# Fitting an antibody to a peptidoglycan binding-like domain

How does an antibody grip a surface where charged side chains lie beside small nonpolar patches and exposed backbone? Any polar group it covers loses water and needs a new partner. That is the problem posed by this site on a peptidoglycan binding-like domain-containing protein from Xanthomonadaceae.

Target: MEPSSKAKPVTEGRSADALKLLIMRVQAALYSKGYDPGAIDGTLSPQTQSALRMFQLAHGIRATGTMTTPTLDALGVRL

Starting antibody Fv: VH: EVQLVESGGGLVQPGGSLRLSCAASEFTISDHQMSWVRQAPGKGLEWVSVIFGEDGTKYADSVKGRFTISRDNSKNTLYLQMNSLRAEDTGVYYCARQDEIGLDYWGQGTLVTVSS VL: DIQMTQSPSSLSASVGDRVTITCQASQDIDYFLNWYQQKPGKAPKLLIFDADDLQTGVPSRFSASGSGTDFTFTISSLQPEDIATYYCHQDYGYRHTFGQGTRLEIK

Folding the sequences together gives this model.
């Protein structure tokens, strides 16, 4: 379905390649924190979204299942 | 329909204690972040506390050390234990649920009056 | 703590007027800014979430915009039933902050 407007700050101004690399860094960070995002392939798969949601719930962050700035901060992933 | 019903408010002297309850229906409170928000008479909204995850908790500086948020998942009920109450704690206390979109459900509130 | 500065504190306007309320965050909060309406004696009601998304059942005369630190809430044509106090609220991370509120009255 159409991407949410709420992805704008994280995705804004990025090439497709840069976004793919960012998603891979998020997937790797989720693994290092004990969450299973599935493949580290730069795709926001349902499994990656579920891992993001579980991480968010455990950290008191809005559980959107998407890459948000507070989530990246908590994961230690720099933009 | 989702409902949140607060109770336990009342009149108390400074230095006293109260325990507020918030009974939830039509959803499971352990699946959500749950907050207390208060409002002094004629004043704005003030966030008080949140409980999340495996009972992680955070507090506003104005209540830290005096108030304790908790929940009993078997009763689907949120609590706020308020100790060492002060006049500035007077207000209506709301419980609120956060889903994906902000504080989308609120109770009607319970009034706490701290007065000599 | 993230401070939320809401302007104005109170506002009088006529039915049919365009009403604008602003909210400024002390740090970048992305889109994690929500707007609530509170009528006298009632609990707050969520109107707009995530800076610009209208909650189900909210009339289309309500809108909002902004990201980062500066946010705007608009009523395109004020109606008598819109008399209320309006609050912005940030939920960036786990700590929450409300603006001090804007009391809206009919002239």
């Amino acid at each position: 379905m159409e991407p949410s407007s709420k992805a704008k700050p994280v995705t804004e101004g990025r090439s497709a390649d840069a976004l793919k690399l960012l998603i891979m860094r998020v997937q790797a960070a989720l693994y290092s924190k004990g969450y299973d995002p599935g493949a580290i392939d730069g795709t926001l798969s349902p499994q990656t979204q579920s891992a993001l949601r579980m991480f968010q719930l455990a950290h008191g962050i809005r559980a959107t299942g998407t890459m948000t700035t507070p989530t990246l901060d908590a994961l230690g992933v720099r933009l | 329909e989702v409902q949140l019903v607060e109770s336990g408010g009342g009149l108390v002297q400074p230095g006293g204690s109260l325990r507020l309850s918030c009974a939830a229906s039509e959803f499971t409170i352990s699946d959500h972040q749950m907050s207390w928000v208060r409002q002094a008479p004629g004043k704005g909204l003030e966030w008080v506390s949140v409980i999340f995850g495996e009972d992680g908790t955070k507090y506003a500086d104005s209540v830290k050390g005096r108030f304790t948020i908790s929940r009993d998942n078997s009763k689907n009920t949120l609590y706020l234990q308020m100790n060492s109450l002060r006049a500035e704690d007077t207000g209506v206390y709301y419980c609120a649920r956060q889903d994906e979109i902000g504080l989308d459900y609120w109770g009607q509130g319970t009034l706490v009056t701290v007065s000599s | 703590d993230i401070q939320m500065t809401q302007s104005p504190s109170s506002l009088s306007a006529s039915v049919g007027d365009r009403v604008t309320i602003t909210c400024q965050a002390s740090q970048d909060i992305d889109y994690f800014l929500n707007w609530y309406q509170q009528k006298p004696g009632k609990a707050p009601k969520l109107l707009i979430f995530d800076a610009d998304d209208l909650q189900t059942g909210v009339p289309s005369r309500f809108s909002a915009s902004g990201s980062g630190t500066d946010f705007t809430f608009t009523i395109s044509s004020l109606q008598p039933e819109d008399i209320a106090t309006y609050y912005c609220h940030q939920d960036y991370g786990y700590r929450h902050t409300f603006g001090q509120g804007t009391r809206l009255e009919i002239k």

All structures and all effects of swaps here are computed predictions, not measurements. Antibody residues are marked heavy or light and numbered sequentially along each chain. Each mutant is compared with its parent, the best design so far.

## Light Q55H

Light Q55, in CDR-L2, has no lasting contact with the target. Is histidine here a good or bad idea for binding?

Neither, really: predicted binding holds steady, and the parent stays. Histidine finds no partner either, probably because the position lies too far from the target.

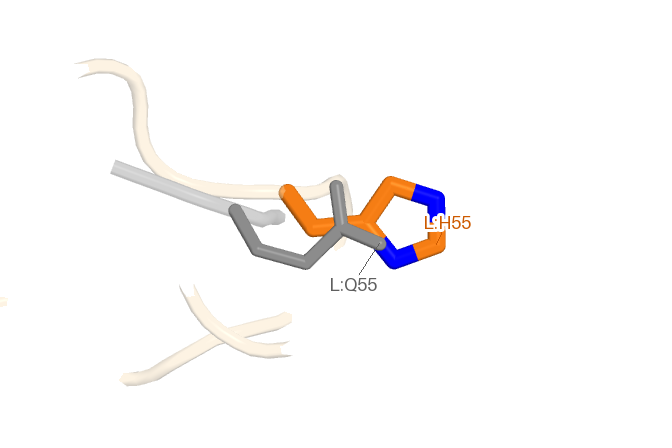
Light Q55H, with the old side chain gray and the new one orange; target residues, blue in close-ups, are too distant to appear here. In every panel, a dashed line is a polar contact in that particular model; the discussion ignores those that don't recur across predictions.

## Heavy E100Y and light D91Y

Heavy E100, in CDR-H3, forms a salt bridge with target R53, and its backbone hydrogen-bonds to target R62. Light D91, in CDR-L3, lies against that same R62 in a salt bridge. What is the likely effect of making both tyrosine?

A loss in predicted binding, so the parent stays. The mutant cannot be placed reliably on the target. Depriving the arginines of their acidic partners is a plausible cause, though the swaps cannot be judged separately.

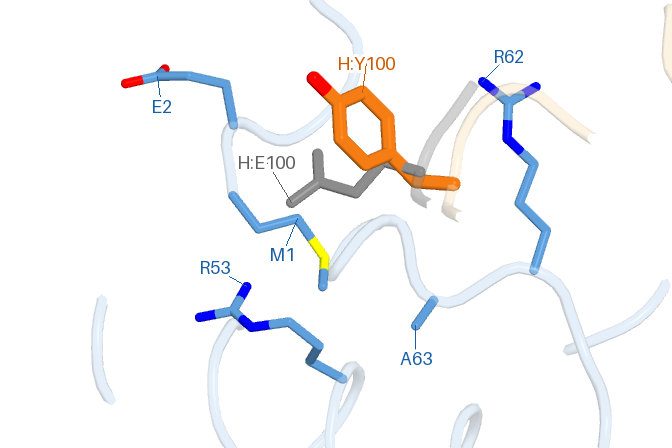
Heavy E100Y, with target M1, E2, R53, R62 and A63.

## Heavy G56K

Heavy G56, in CDR-H2, has no side chain and no consistent target contact. Compared with the parent, does a lysine version bind better?

Yes, predicted binding improves, and this mutant becomes the parent. The lysine hydrogen-bonds to the backbone of target A58. Its length probably lets it reach a helix end, where free carbonyls welcome a positive donor.

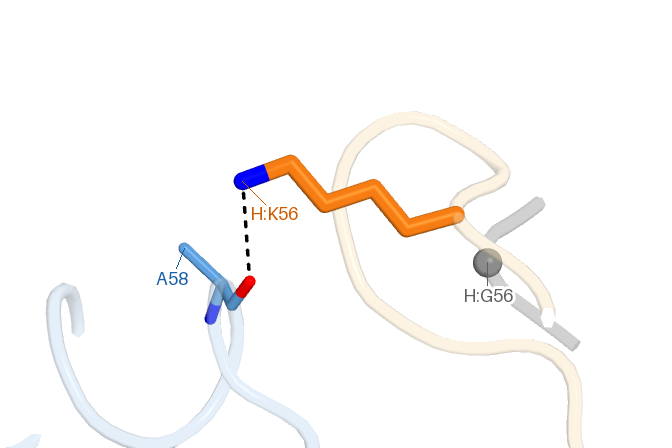
Heavy G56K, with target A58.

## Light Y94L

Light Y94, in CDR-L3, rests against target G60. Does leucine here reduce affinity?

Yes, modelled affinity seems to decrease, and the swap is dropped. No dependable structure emerges. Glycine leaves its backbone exposed, and a flat ring may cover it better than a branched side chain does.

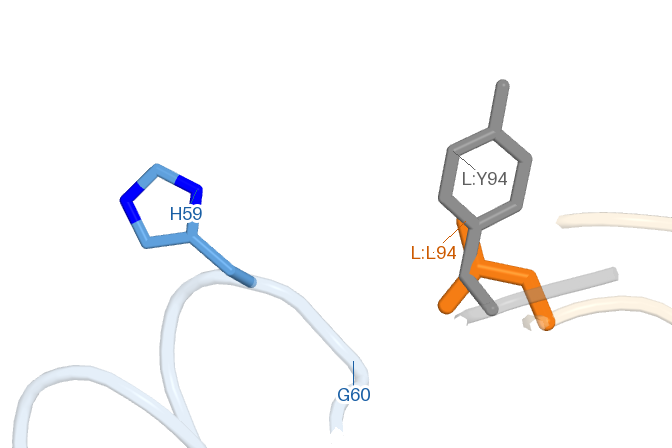
Light Y94L, with target H59 and G60.

## Light D50N and light D91S

Both aspartates form salt bridges with target R62. Light D50, in CDR-L2, also touches target K6 and hydrogen-bonds to it through its own backbone. Can you say whether asparagine and serine, respectively, raise binding?

They don't; they lower predicted binding sharply, and the parent stays. The mutant's placement is uncertain. Both replacements are polar but neutral, suggesting that target R62 needs negative charge beside it, although neither swap is isolated.

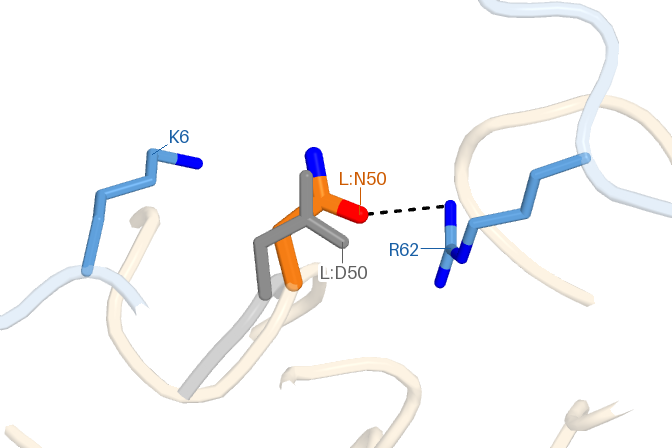
Light D50N, with target K6 and R62.

## Heavy G102P

Heavy G102, in CDR-H3, only grazes target R62. Would proline be worth keeping?

Yes, predicted binding improves greatly, making this the new parent. Proline presses against target R62, and heavy D99 gains a backbone-to-backbone hydrogen bond with target A63, while heavy Q98 and light D91 lose their packing against the arginine. The ring probably adds contact surface and stiffens the loop in a useful shape.

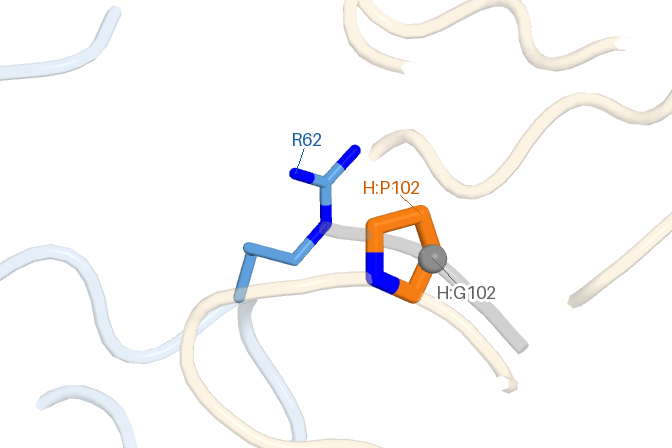
Heavy G102P, with target R62.

## Heavy F52Q and heavy D99Y

Heavy F52, in CDR-H2, covers target A58, H59 and G60. Heavy D99, in CDR-H3, has a salt bridge to target R53 besides its backbone bond to target A63. Are glutamine and tyrosine, respectively, a good or bad idea?

A good idea: predicted affinity rises, and both join the parent. Glutamine covers the same residues. Tyrosine gives up the salt bridge, keeps the backbone bond and lies against target L57 and A63. Heavy Q33, in CDR-H1, now touches target L57 and hydrogen-bonds to the backbones of target Q56 and L57. A closer fit along this helix may explain the gain, which belongs to the pair.

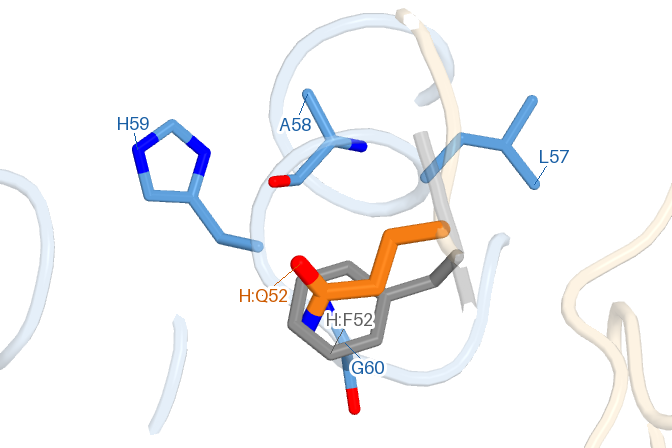
Heavy F52Q, with target L57, A58, H59 and G60.

## Heavy Q98F and light Y31F

Heavy Q98, in CDR-H3, just brushes target G60, while light Y31, in CDR-L1, leans on target K6. What is the likely effect of phenylalanine at both?

A loss in computed binding, so neither is kept. Heavy F98 meets target I61 and R62, and light F31 meets target K6 and A7. However, heavy Q33 loses its bonds to the target Q56 and L57 backbones, which may outweigh the added packing.

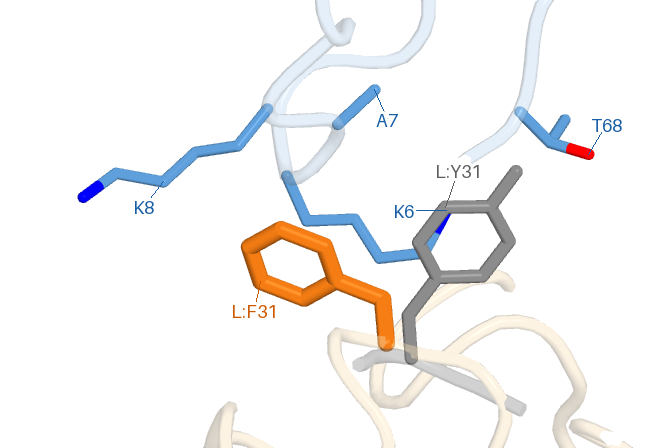
Light Y31F, with target K6, A7, K8 and T68.

## Light D91W

In the parent, light D91 sits against target R62 and pairs with its charge. Does tryptophan improve on that?

No, predicted binding declines steeply, and the parent stays. No reliable binding arrangement is found. Every mutant lacking this aspartate has fared worse, which points to the salt bridge, though tryptophan's bulk may add to the harm.

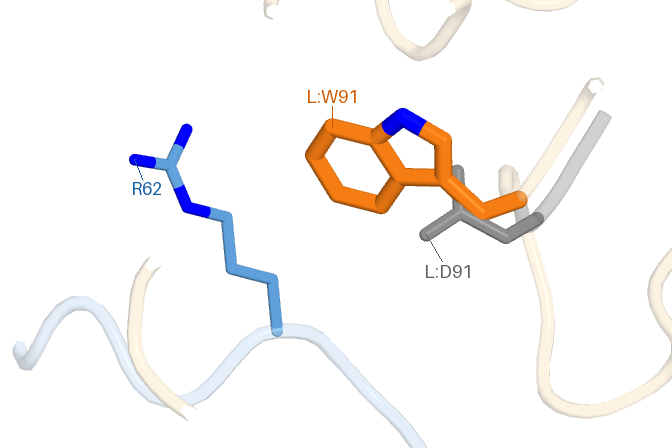
Light D91W, with target R62.

## Heavy Y99L

Heavy Y99 contacts target L57 and A63 and shares a backbone hydrogen bond with the latter. Does leucine reduce affinity?

No, predicted affinity seems steady, and the parent keeps its tyrosine. Leucine retains the packing and bond with target A63 but misses target L57, and heavy E100 loses contact with target T64. The aromatic ring appears dispensable here.

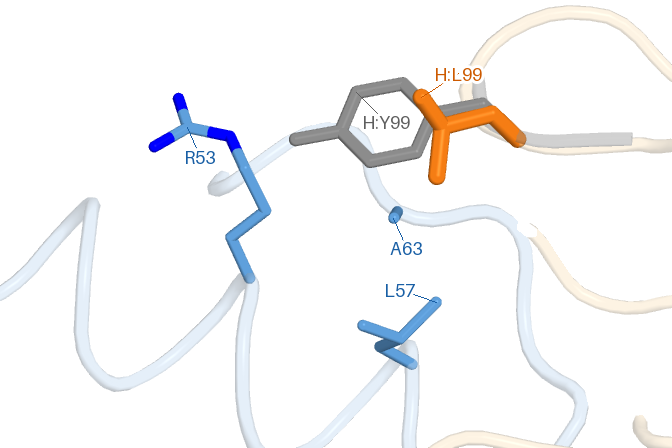
Heavy Y99L, with target R53, L57 and A63.

## Light D30Y

Light D30, in CDR-L1, hydrogen-bonds to target T69. Does tyrosine raise binding?

It doesn't; modelled binding falls far below the parent's, and the swap is dropped. Tyrosine touches target T69 without the hydrogen bond, and the backbone of heavy E100 loses its bond to target R62. The large ring may shift the fit beyond its own neighborhood.

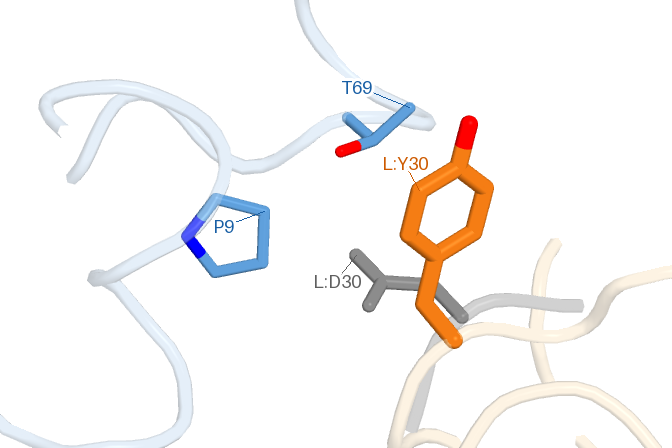
Light D30Y, with target P9 and T69.

## Light D52R and light Y92R

Light D52, in CDR-L2, forms a salt bridge with target K6. Light Y92, in CDR-L3, spans target T69, P70 and D73, hydrogen-bonding to the last. Would arginine at both be worth keeping?

No, predicted binding declines, so the parent stays. Light R92 gains a salt bridge with target D73 but packs only against target P70. Light R52 touches target S4 instead of pairing with target K6, which also loses its bond to the light D50 backbone. The new charge pair probably fails to repay these losses, though either swap could be responsible.

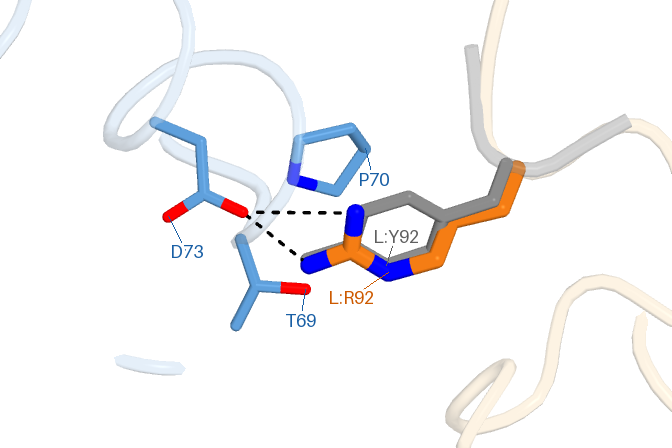
Light Y92R, with target T69, P70 and D73.

## Light Y31G

Light Y31 lies along target K6. Is trimming it to glycine a good or bad idea?

A bad idea: predicted binding drops, and tyrosine stays. Glycine makes no lasting contact, and target K6 loses both its bond to the light D50 backbone and its salt bridge with light D52. The ring may hold the flexible lysine near those partners.

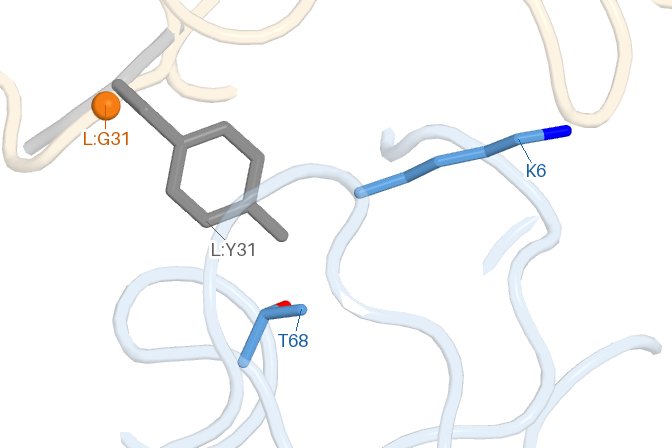
Light Y31G, with target K6 and T68.

## Heavy Q98L

Heavy Q98 makes only glancing contact with target G60. What is the likely effect of leucine?

A loss in predicted binding, so glutamine stays. Leucine skims target I61 and R62. That arginine gains a hydrogen bond with light N34 but loses the one with heavy E100. As in the mutant carrying heavy Q98F, heavy Q33 loses its bonds to target Q56 and L57, suggesting that heavy Q98 helps position its neighbors.

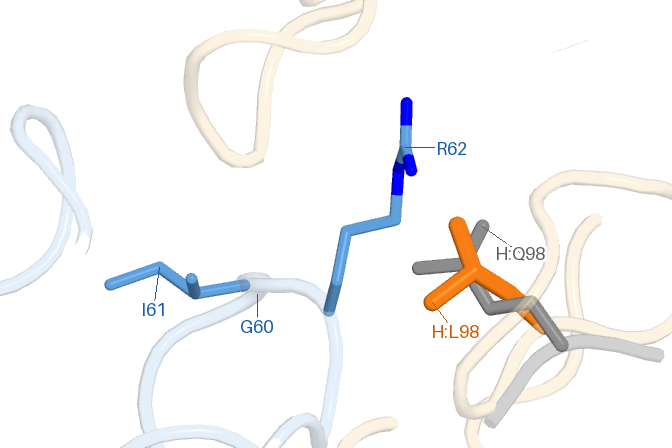
Heavy Q98L, with target G60, I61 and R62.

## Light Y31E

The ring of light Y31 rests on positively charged target K6. Does a glutamate version bind better than the parent?

No, computed binding declines, and the swap is dropped. Glutamate settles against target K8 instead. Light F32 gains contact with target A7, and light D50 trades its own backbone's bond to target K6 for bonds to target S5 and the K6 backbone. As with glycine, losing the ring's support for the lysine is the likely cost.

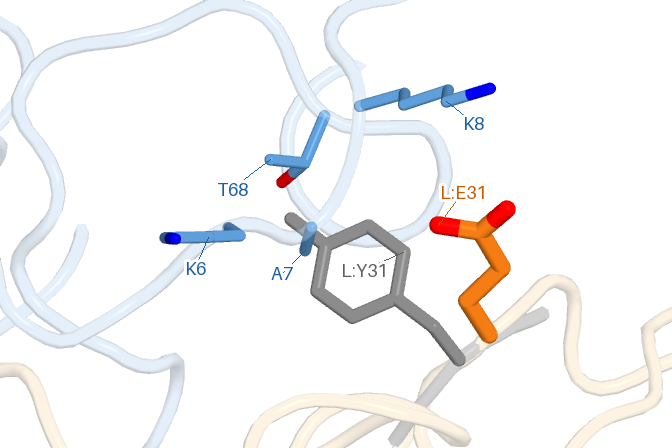
Light Y31E, with target K6, A7, K8 and T68.

## Light Y94R

Light Y94 still covers target G60. Does arginine reduce affinity?

Yes, predicted affinity seems to decrease greatly, and the parent stays. Arginine scarcely reaches target H59. Heavy Y99 gains contact with target R53, but heavy Q52 comes away from target A58 and H59, and heavy K56 from target A58. With leucine also unfavorable, the flat ring appears to matter, perhaps helping to seat CDR-H2.

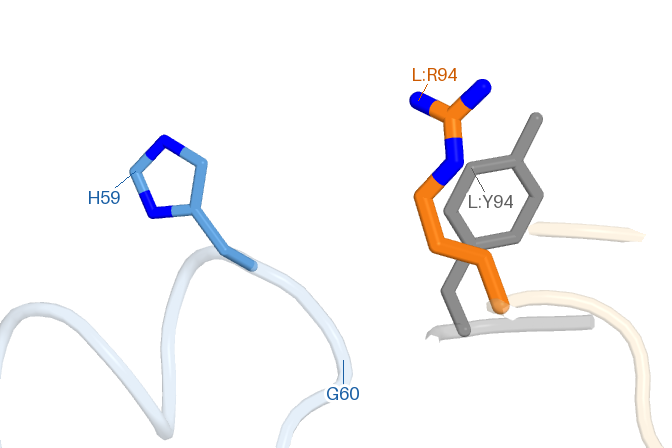
Light Y94R, with target H59 and G60.

## Heavy F52Q, G56K, D99Y and G102P together

The best design carries these four heavy-chain swaps and an unchanged light chain. It is predicted to bind far better than the starting antibody, with a confidently modelled interface.

Final design: VH: EVQLVESGGGLVQPGGSLRLSCAASEFTISDHQMSWVRQAPGKGLEWVSVIQGEDKTKYADSVKGRFTISRDNSKNTLYLQMNSLRAEDTGVYYCARQYEIPLDYWGQGTLVTVSS VL: DIQMTQSPSSLSASVGDRVTITCQASQDIDYFLNWYQQKPGKAPKLLIFDADDLQTGVPSRFSASGSGTDFTFTISSLQPEDIATYYCHQDYGYRHTFGQGTRLEIK

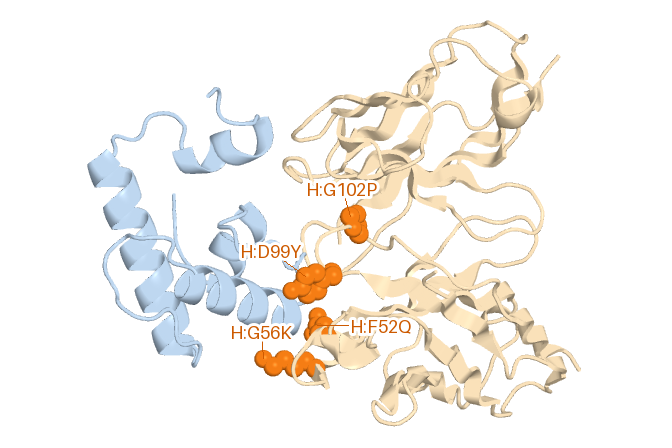
The final complex, with the target pale blue, the antibody pale orange and the side chains that differ from the start as orange spheres.

## What this target wants

The predictions favor acidic partners for the target's basic residues: light D50 and D91 at target R62, and light D52 and D53 at target K6. They also favor rings alongside those long side chains, with heavy P102 against the arginine and light Y31 against the lysine. Nearby, small, polar light D30 suits target T69, and light Y92 spans target T69, P70 and D73.

Along target Q56 to A63, the models favor backbone recognition and close packing. Heavy Q33 supplies hydrogen bonds, apparently supported by heavy Q98. Heavy K56 reaches target A58, while heavy Q52 and aromatic light Y94 cover target G60. Heavy position 99 bonds through its backbone and accepts tyrosine or leucine about equally.

The predictions argue against removing the acids around target R62, putting bulky rings at light 30 or 91, giving up the rings at light 31 or 94, and making heavy 98 hydrophobic. A new contact is best judged together with what it disturbs elsewhere.